# Editing an antibody Fv against a RelE/ParE family protein

The target is a RelE/ParE family plasmid stabilization system protein from Capnocytophaga.

Target sequence: MKIKWTFEAKMSYYDTLDYWYEHNGSYEYSLKIMEATKEVESKISENPYLSSKYSKKLNLFKIFFLKGKFVLYYKVLIQENTIEIYSFRSTKQKPIFM

Starting Fv, numbered sequentially along each chain: VH: QVQLVQSGAEVKKPGSSVKVSCKASGYITPFNIRSWVRQAPGQGLEYLGYIVLIEGEANYNDKFKGRVTITADKSTSTAYMELSSLRSEDTAVYYCARFGGNGDSKNPEVWGQGTMVTVSS VL: DVVMTQSPLSLPVTLGQPASISCRSSQSLDAGEGSDYLYWFQQRPGQSPRRLIYKASNRDSGVPDRFSGSGSGTDFTLKISRVEAEDVGVYYCMQILYVPLTFGQGTKLEIK

Folding the sequences together gives this model.
Amino acid sequence: MKIKWTFEAKMSYYDTLDYWYEHNGSYEYSLKIMEATKEVESKISENPYLSSKYSKKLNLFKIFFLKGKFVLYYKVLIQENTIEIYSFRSTKQKPIFM
Amino acid sequence: QVQLVQSGAEVKKPGSSVKVSCKASGYITPFNIRSWVRQAPGQGLEYLGYIVLIEGEANYNDKFKGRVTITADKSTSTAYMELSSLRSEDTAVYYCARFGGNGDSKNPEVWGQGTMVTVSS
Amino acid sequence: DVVMTQSPLSLPVTLGQPASISCRSSQSLDAGEGSDYLYWFQQRPGQSPRRLIYKASNRDSGVPDRFSGSGSGTDFTLKISRVEAEDVGVYYCMQILYVPLTFGQGTKLEIK
Repeated sequence: MKIKWTFEAKMSYYDTLDYWYEHNGSYEYSLKIMEATKEVESKISENPYLSSKYSKKLNLFKIFFLKGKFVLYYKVLIQENTIEIYSFRSTKQKPIFM
Repeated sequence: QVQLVQSGAEVKKPGSSVKVSCKASGYITPFNIRSWVRQAPGQGLEYLGYIVLIEGEANYNDKFKGRVTITADKSTSTAYMELSSLRSEDTAVYYCARFGGNGDSKNPEVWGQGTMVTVSS
Repeated sequence: DVVMTQSPLSLPVTLGQPASISCRSSQSLDAGEGSDYLYWFQQRPGQSPRRLIYKASNRDSGVPDRFSGSGSGTDFTLKISRVEAEDVGVYYCMQILYVPLTFGQGTKLEIK
């Protein structure tokens, strides 16, 4: 299935990468987040239902990755053969370090 | 703090092309999205597209696809917008911008000063 | 594309009186997170745009509290409780959820 991001989700994703680049003084962790996100995109592209949970409150699927530090929220648009990523977030329950 | 500094005003003939530069100063990161917006005299704002500097892949408003090329040089934190086959209707101020997150973010919204492009015979 | 429609397009206001600007989107801007991805911008004469409101109702840092945003889904409002001389300019709503990003036509605020 094709992956498509809302603009807000892309902005959140790159703002997170930017935050870690600024915080660490290096892009190594930001690149690690990028690699993990691309792996998740590939996984949900092949099977959007296998490793994810559905949030009825949000009407979105969600998948946690990188030791539970990040989450993607998405919809599956079957008629368009498209997964639309609505949100990229860090889990706010703990500081995002490492 | 971040400033976006754009190249100077240009006067162009119909059928030619223009390339506007947008350089970030005081804050260098390859991960920011750099957007392009234009405003014709006395008119509203119109979105052209964006690029993420580190990836180099641009996304365009379909209205301008085929005439707009957005590129970046991540080593200088500079984005470029090139508009080809210029017409008089392309006369506008061209802005680059970084749309920030929340209002207390370390990534505030910032706009360039604008570049006036005049297309006339 | 998401069409953003502002009303009114011209807004003459007496100094010290309230002003209200409406923005309607052709699609819901609620992404299912309880947030509406709608920004409000101010453009003073001869200046670049400046964001006033993010996510429909949140004031940006340094924006006076006489500015407030409200609404959800497809209908949004910017209010100025007491218009001051420095508020002269054009106000735009913008949706930031779908590509391409789209703006309302603008509302020109002038002092009578």

Every structure and binding outcome here is a computed prediction, and none has been measured.

## Step 1: VH I33P

VH Ile33 nestles among target Phe7, Lys10, Met11 and Tyr14. Against the parent (the best design so far), where does I33P fall: stronger binder, weaker binder or no change?

A weaker predicted binder, so the edit is dropped. Proline reaches only Met11 and Tyr14, and probably fills this hydrophobic patch less completely.

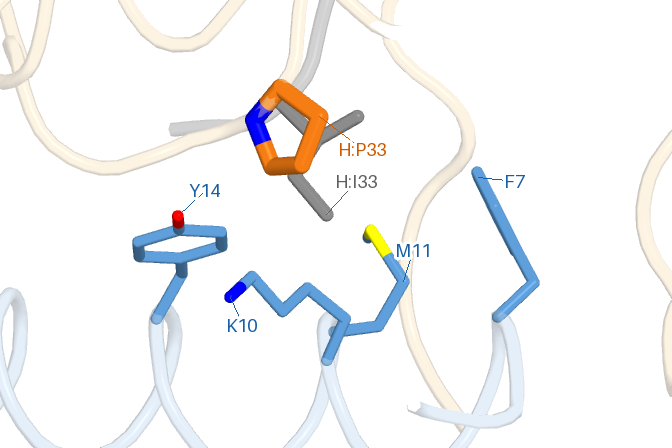
VH I33P, old side chain gray and new orange, with target Phe7, Lys10, Met11 and Tyr14 in blue. Only one of the repeated predictions is pictured each time, with dashes for its possible hydrogen bonds; some don't hold up in repeat predictions, and the text doesn't count them.

## Step 2: VH N107Q

VH Asn107 grazes target Asp15 and Asp18. Is N107Q predicted to bind more strongly or weakly than the parent?

Neither, and the parent stays. The longer glutamine hydrogen-bonds to Asp18, but VL Ile96 loses its packing against target Phe7 and Met11, perhaps offsetting the gain.

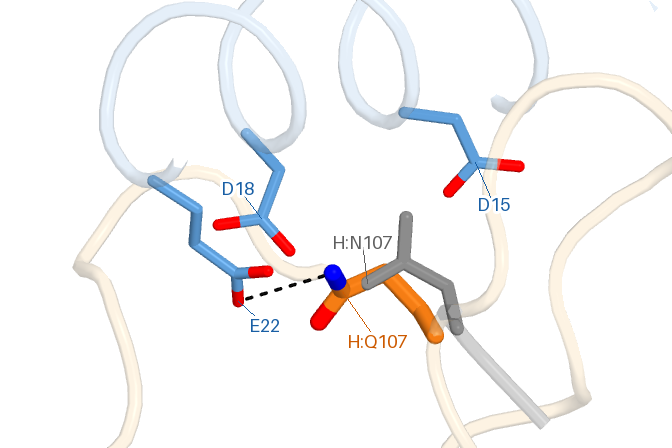
VH N107Q with target Asp15, Asp18 and Glu22.

## Step 3: VL V99Y

VL Val99 brushes target Phe7. Is V99Y a weaker or stronger predicted partner for the target?

Apparently neither, so valine stays. Tyrosine rests against Phe7 while VL Ile96 leaves target Phe7 and Met11, possibly an even trade.

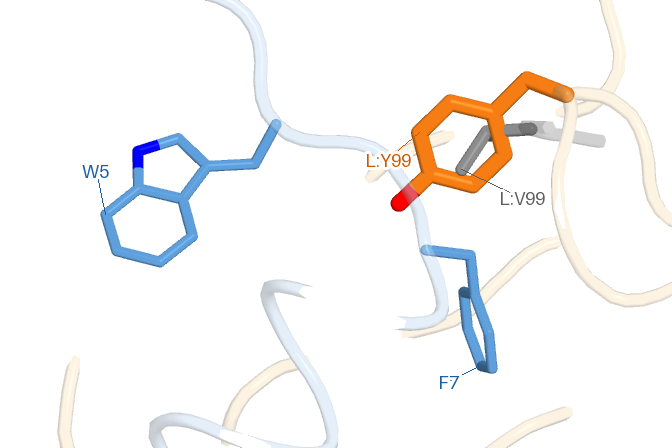
VL V99Y with target Trp5 and Phe7.

## Step 4: VH N32Q

VH Asn32 has no consistent target contact. If the budget covers only improved binders, does N32Q qualify?

It does: predicted binding rises, making this the parent. Glutamine also lacks a steady partner, so the contacts leave the gain unexplained.

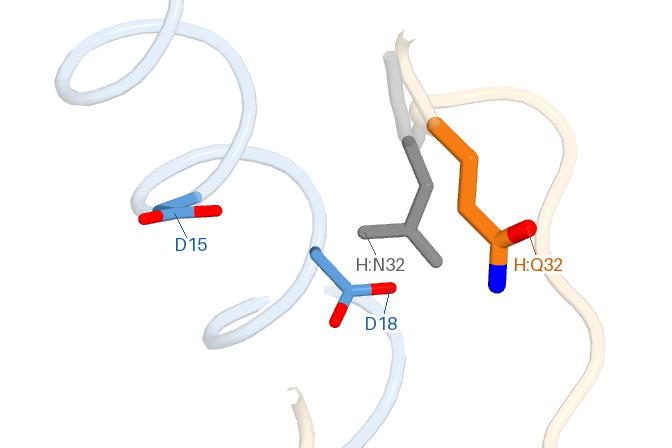
VH N32Q with target Asp15 and Asp18.

## Step 5: VH F31N and V52W

VH Phe31 lies against target Leu17, Asp18, Tyr21, Tyr27 and Ser30, and VH Val52 against target Tyr14. Do F31N and V52W give a stronger binder, a weaker one or no change?

A far weaker predicted binder, and both are dropped. Tryptophan covers target Tyr14 and Met34, but asparagine only skims the surface and the pose shifts. Losing the phenyl ring plausibly contributes.

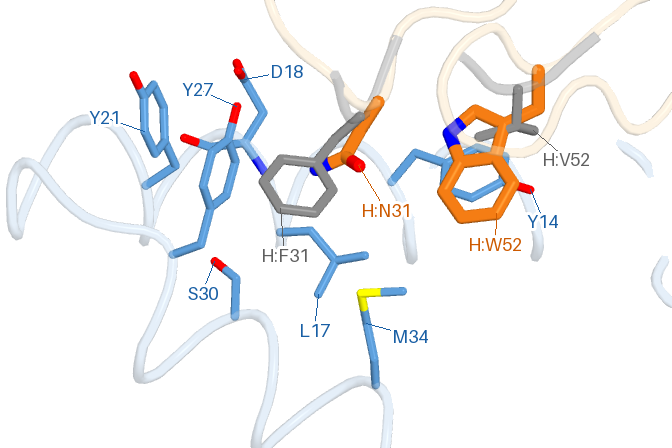
VH F31N and V52W with target Tyr14, Leu17, Tyr21 and Met34.

## Step 6: VH F31Y and V52W

VH Phe31 again occupies the patch around target Leu17 and Tyr21, with VH Val52 on target Tyr14. Is F31Y with V52W predicted to be stronger or weaker than the parent?

Weaker, so the parent stays. Tyrosine keeps most of the packing but misses target Tyr27, while tryptophan adds target Leu17 and Met34. The milder loss than in step 5, which shares V52W, suggests VH position 31 prefers a ring. Either edit could cause the remaining deficit.

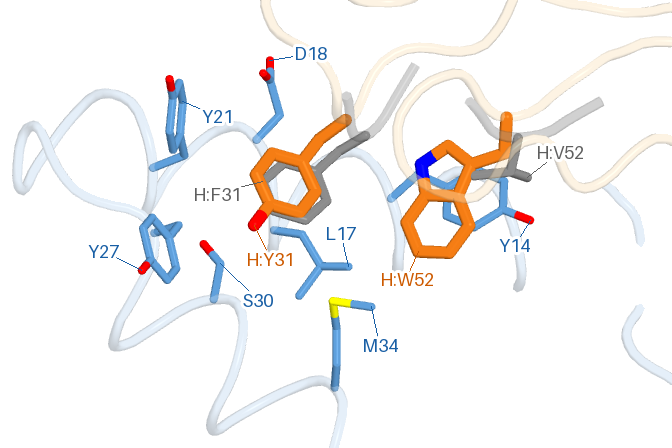
VH F31Y and V52W with target Tyr14, Leu17, Tyr21, Tyr27 and Met34.

## Step 7: VH T29E and VL Y98I

VH Thr29 hydrogen-bonds to target Asp18 and touches Tyr21; VL Tyr98 hydrogen-bonds to target Tyr86. Do T29E and Y98I make a weaker or stronger predicted partner?

Weaker, it appears, and neither is kept. Glutamate sits near acidic target Asp18 and Glu22, both hydrogen bonds disappear, and VH Tyr27 lets go of target Asp18. Charge repulsion is a likely contributor, though the edits are not separated.

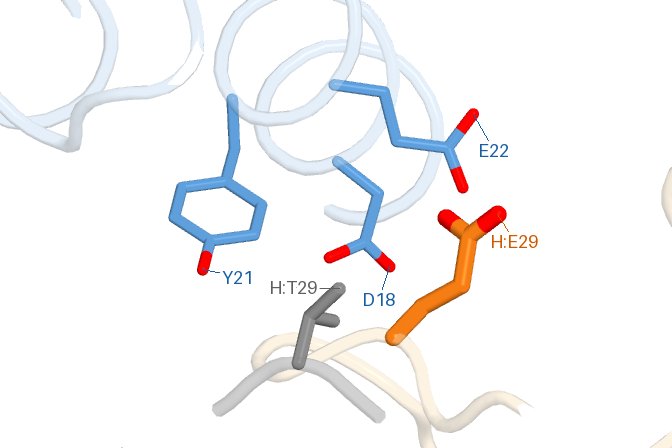
VH T29E with target Asp18, Tyr21 and Glu22.

## Step 8: VH T29S and G101S

VH Thr29 engages target Asp18 and Tyr21, while VH Gly101 scarcely reaches target Met11 and Asp15. On a budget for improvements only, do T29S and G101S qualify?

They do: predicted binding rises, and both join the parent. VH Ser29 preserves the hydrogen bond to target Asp18. VH Ser101 touches target Met11 and hydrogen-bonds to Asp15 through backbone and side chain. Small donors probably suit these carboxylates, but neither edit can claim the gain alone.

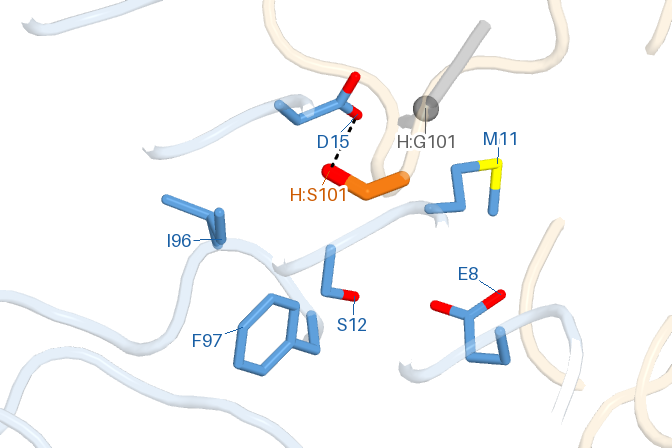
VH G101S with target Glu8, Met11, Ser12 and Asp15.

## Step 9: VH Q32N and VL E33M

VH Gln32 now grazes target Asp18, and VL Glu33 hydrogen-bonds to target Ser87. Which bin takes Q32N with E33M: stronger, weaker or no change?

Weaker in the prediction, so the parent stands. Asparagine makes no lasting contact, and methionine trades the hydrogen bond for packing against target Leu60 and Tyr73. Undoing step 4 may account for some of the loss.

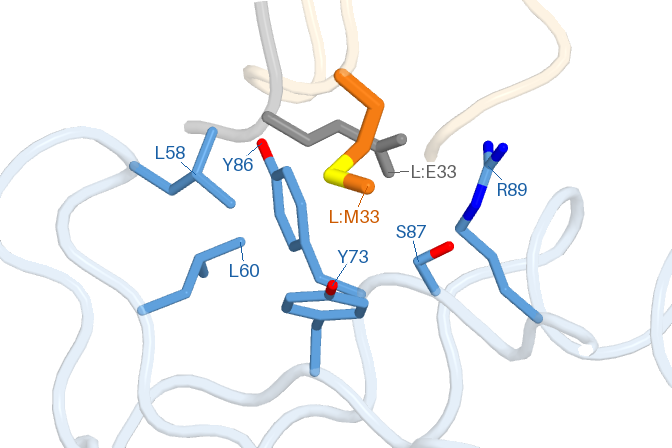
VL E33M with target Leu60, Tyr73 and Ser87.

## Step 10: VH E55D and VL G32A

VH Glu55 hydrogen-bonds to target Tyr14; VL Gly32 skims target Leu58, Asn59 and Leu60. Is E55D with G32A expected to bind more strongly or weakly than the parent?

About on par, and neither is kept. The shorter aspartate loses the hydrogen bond, while alanine meets target Tyr86. The effects may cancel, or both may be small.

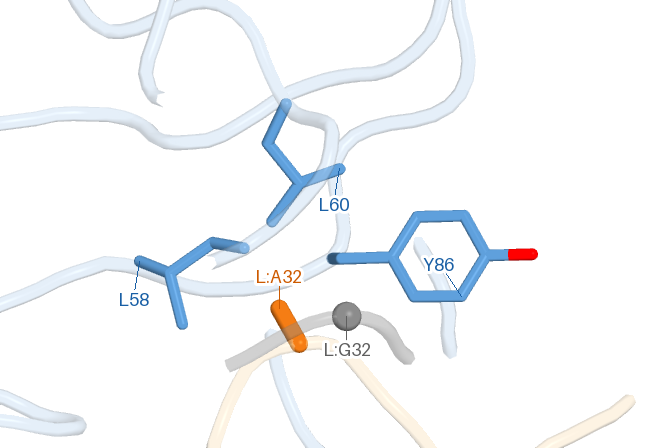
VL G32A with target Leu58, Leu60 and Tyr86.

## Step 11: VH Y27Q

VH Tyr27 lies against target Asp18 and Glu22, hydrogen-bonding to the former. Is Y27Q a weaker or stronger predicted partner?

Weaker, it appears, so tyrosine stays. Glutamine hydrogen-bonds to both acids but loses the packing against Asp18. The ring's broad, rigid surface seems worth more than the added bond.

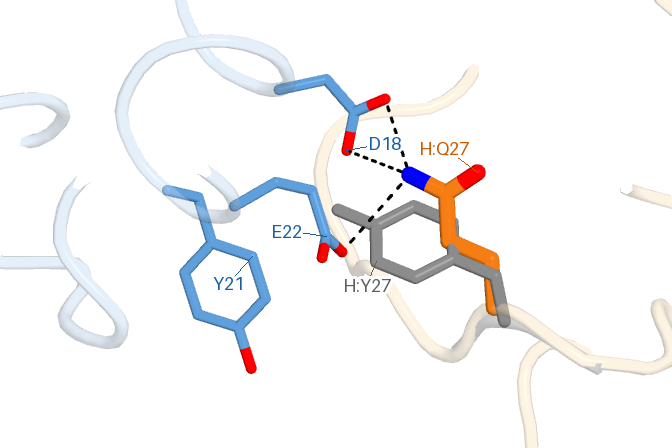
VH Y27Q with target Asp18, Tyr21 and Glu22.

## Step 12: VH S35P

VH Ser35 lightly touches target Phe7. With funds only for better binders, does S35P qualify?

It doesn't: predicted binding is flat, and serine stays. Proline reaches Phe7 just as faintly, which may explain the indifference.

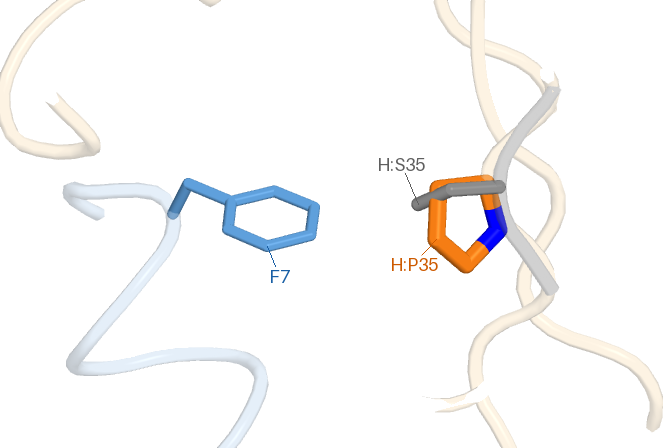
VH S35P with target Phe7.

## Step 13: VH G100R and VL L101G

VH Gly100 brushes target Met11 and Asp15, and VL Leu101 leans on target Phe7. Where does G100R with L101G belong: stronger, weaker or no change?

No predicted change, so the parent stays. Arginine forms a salt bridge with Asp15, while the new glycine gives up Phe7. An electrostatic gain may be balancing a hydrophobic loss.

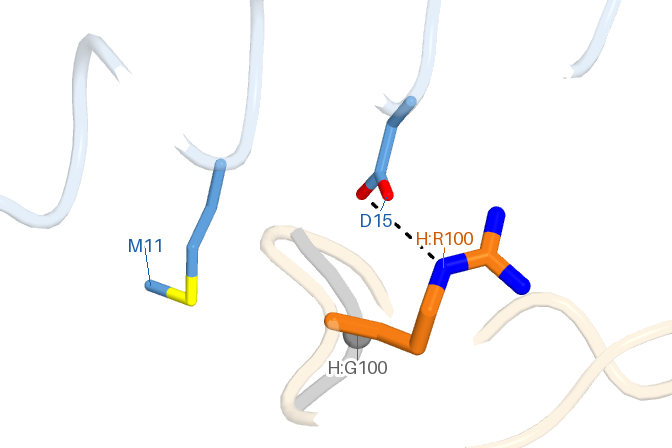
VH G100R with target Met11 and Asp15.

## Step 14: VH S35Y and VL L97Y

VH Ser35 grazes target Phe7; VL Leu97 touches target Thr6 and shares a backbone hydrogen bond with Phe7. Is S35Y with L97Y predicted to be stronger or weaker than the parent?

Far weaker, and both are dropped. VH Tyr35 presses on target Phe7, and VL Tyr97 keeps the backbone bond but swaps target Thr6 for Glu8. VH Ile33 loses target Phe7, and VH Tyr27 loses target Asp18. The added bulk may crowd the site.

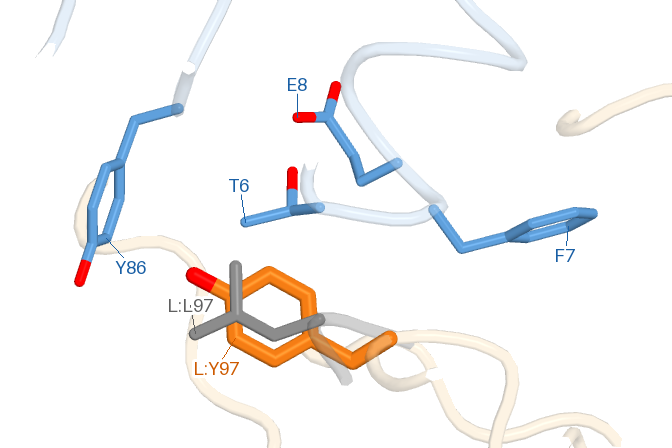
VL L97Y with target Thr6, Phe7, Glu8 and Tyr86.

## Step 15: VH G100R and N107F

VH Gly100 skims target Met11 and Asp15, and VH Asn107 now rests against that aspartate. Do G100R and N107F make a weaker or stronger predicted partner?

Stronger, it appears, and both join the parent. Arginine again forms the salt bridge with Asp15, and phenylalanine lies against target Glu22. The contrast with step 13 could reflect the new ring, the retained VL Leu101 or both.

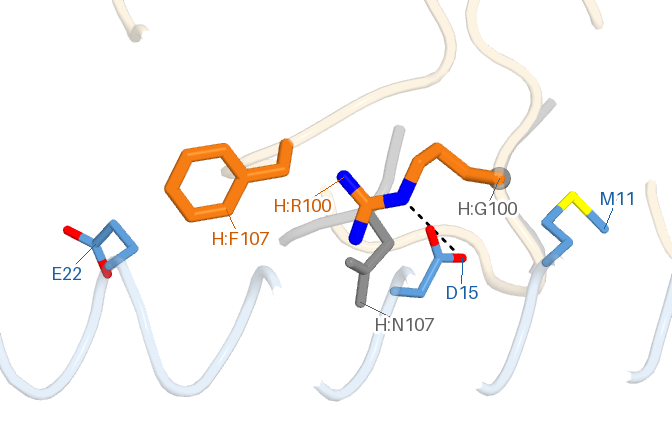
VH G100R and N107F with target Met11, Asp15 and Glu22.

## Step 16: VH I33V and F99I

VH Ile33 contacts target Phe7, Lys10, Met11 and Tyr14, and VH Phe99 also meets target Phe7. If only improvements are affordable, does I33V with F99I qualify?

It doesn't: predicted binding falls sharply, and the parent stays. Valine retains only Tyr14, the new isoleucine contacts Met11 instead of Phe7, and VL Ile96 loses its backbone hydrogen bond with target Glu8. Together, the smaller side chains probably underfill the hydrophobic core.

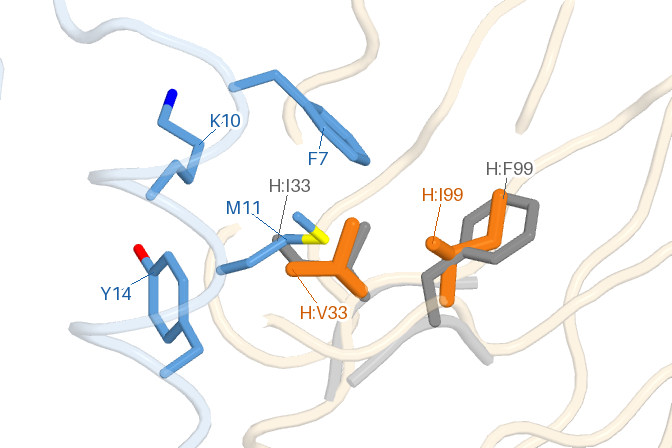
VH I33V and F99I with target Phe7, Lys10, Met11 and Tyr14.

## Step 17: VH V52D

VH Val52 sits against target Tyr14. Is V52D a stronger binder, a weaker binder or unchanged?

A weaker predicted binder, so valine stays. Aspartate gains a salt bridge with target Lys10 and a hydrogen bond to Tyr14, yet VH Ser29 and Pro30 lose target Tyr21. Stripping water from the carboxylate may cost more than the new bonds repay.

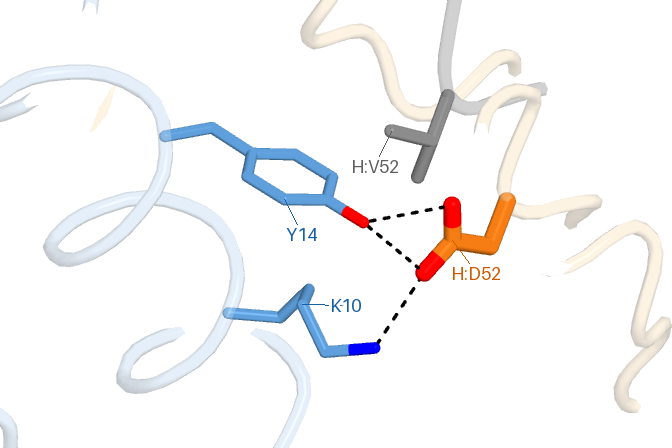
VH V52D with target Lys10 and Tyr14.

## The resulting design

The best design comes from step 15 and carries VH T29S, N32Q, G100R, G101S and N107F. It is predicted to bind far better than the starting Fv, with a confidently modelled interface.

Final sequence: VH: QVQLVQSGAEVKKPGSSVKVSCKASGYISPFQIRSWVRQAPGQGLEYLGYIVLIEGEANYNDKFKGRVTITADKSTSTAYMELSSLRSEDTAVYYCARFRSNGDSKFPEVWGQGTMVTVSS VL: DVVMTQSPLSLPVTLGQPASISCRSSQSLDAGEGSDYLYWFQQRPGQSPRRLIYKASNRDSGVPDRFSGSGSGTDFTLKISRVEAEDVGVYYCMQILYVPLTFGQGTKLEIK

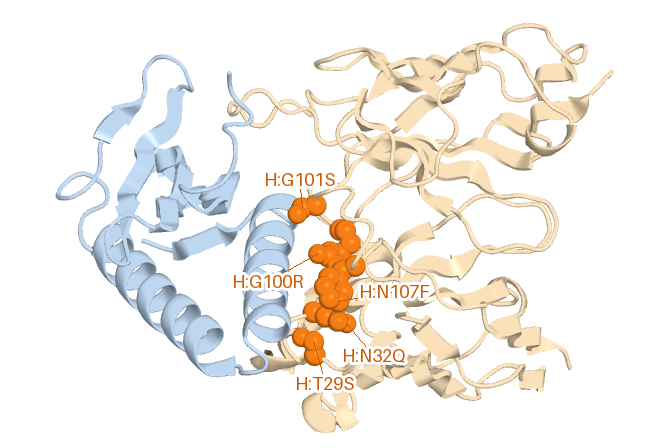
The final complex, with the target pale blue, the Fv pale orange and the changed side chains as orange spheres.

## What this target wants from a binder

The predictions favor a snug hydrophobic enclosure around target Phe7, Met11 and Tyr14, built from VH Ile33, Tyr50, Val52 and Phe99 with VL Ile96 and Leu101. VL Ile96 and Leu97 add backbone hydrogen bonds. An aromatic ring at VH position 31 suits the patch around target Leu17 and Tyr21.

Along acidic target Asp15, Asp18 and Glu22, they favor hydrogen-bond donors (VH Ser29 and Ser101), positive charge (VH Arg100) and rings (VH Tyr27 and Phe107), although several of these are tested only in pairs. They also prefer glutamine to asparagine at VH position 32, for unclear reasons.

They disfavor variants that shrink the core side chains, add bulky rings together around target Phe7, or put acids at VH positions 29 and 52. Extra polar contacts tend to bring no predicted gain when existing packing is lost.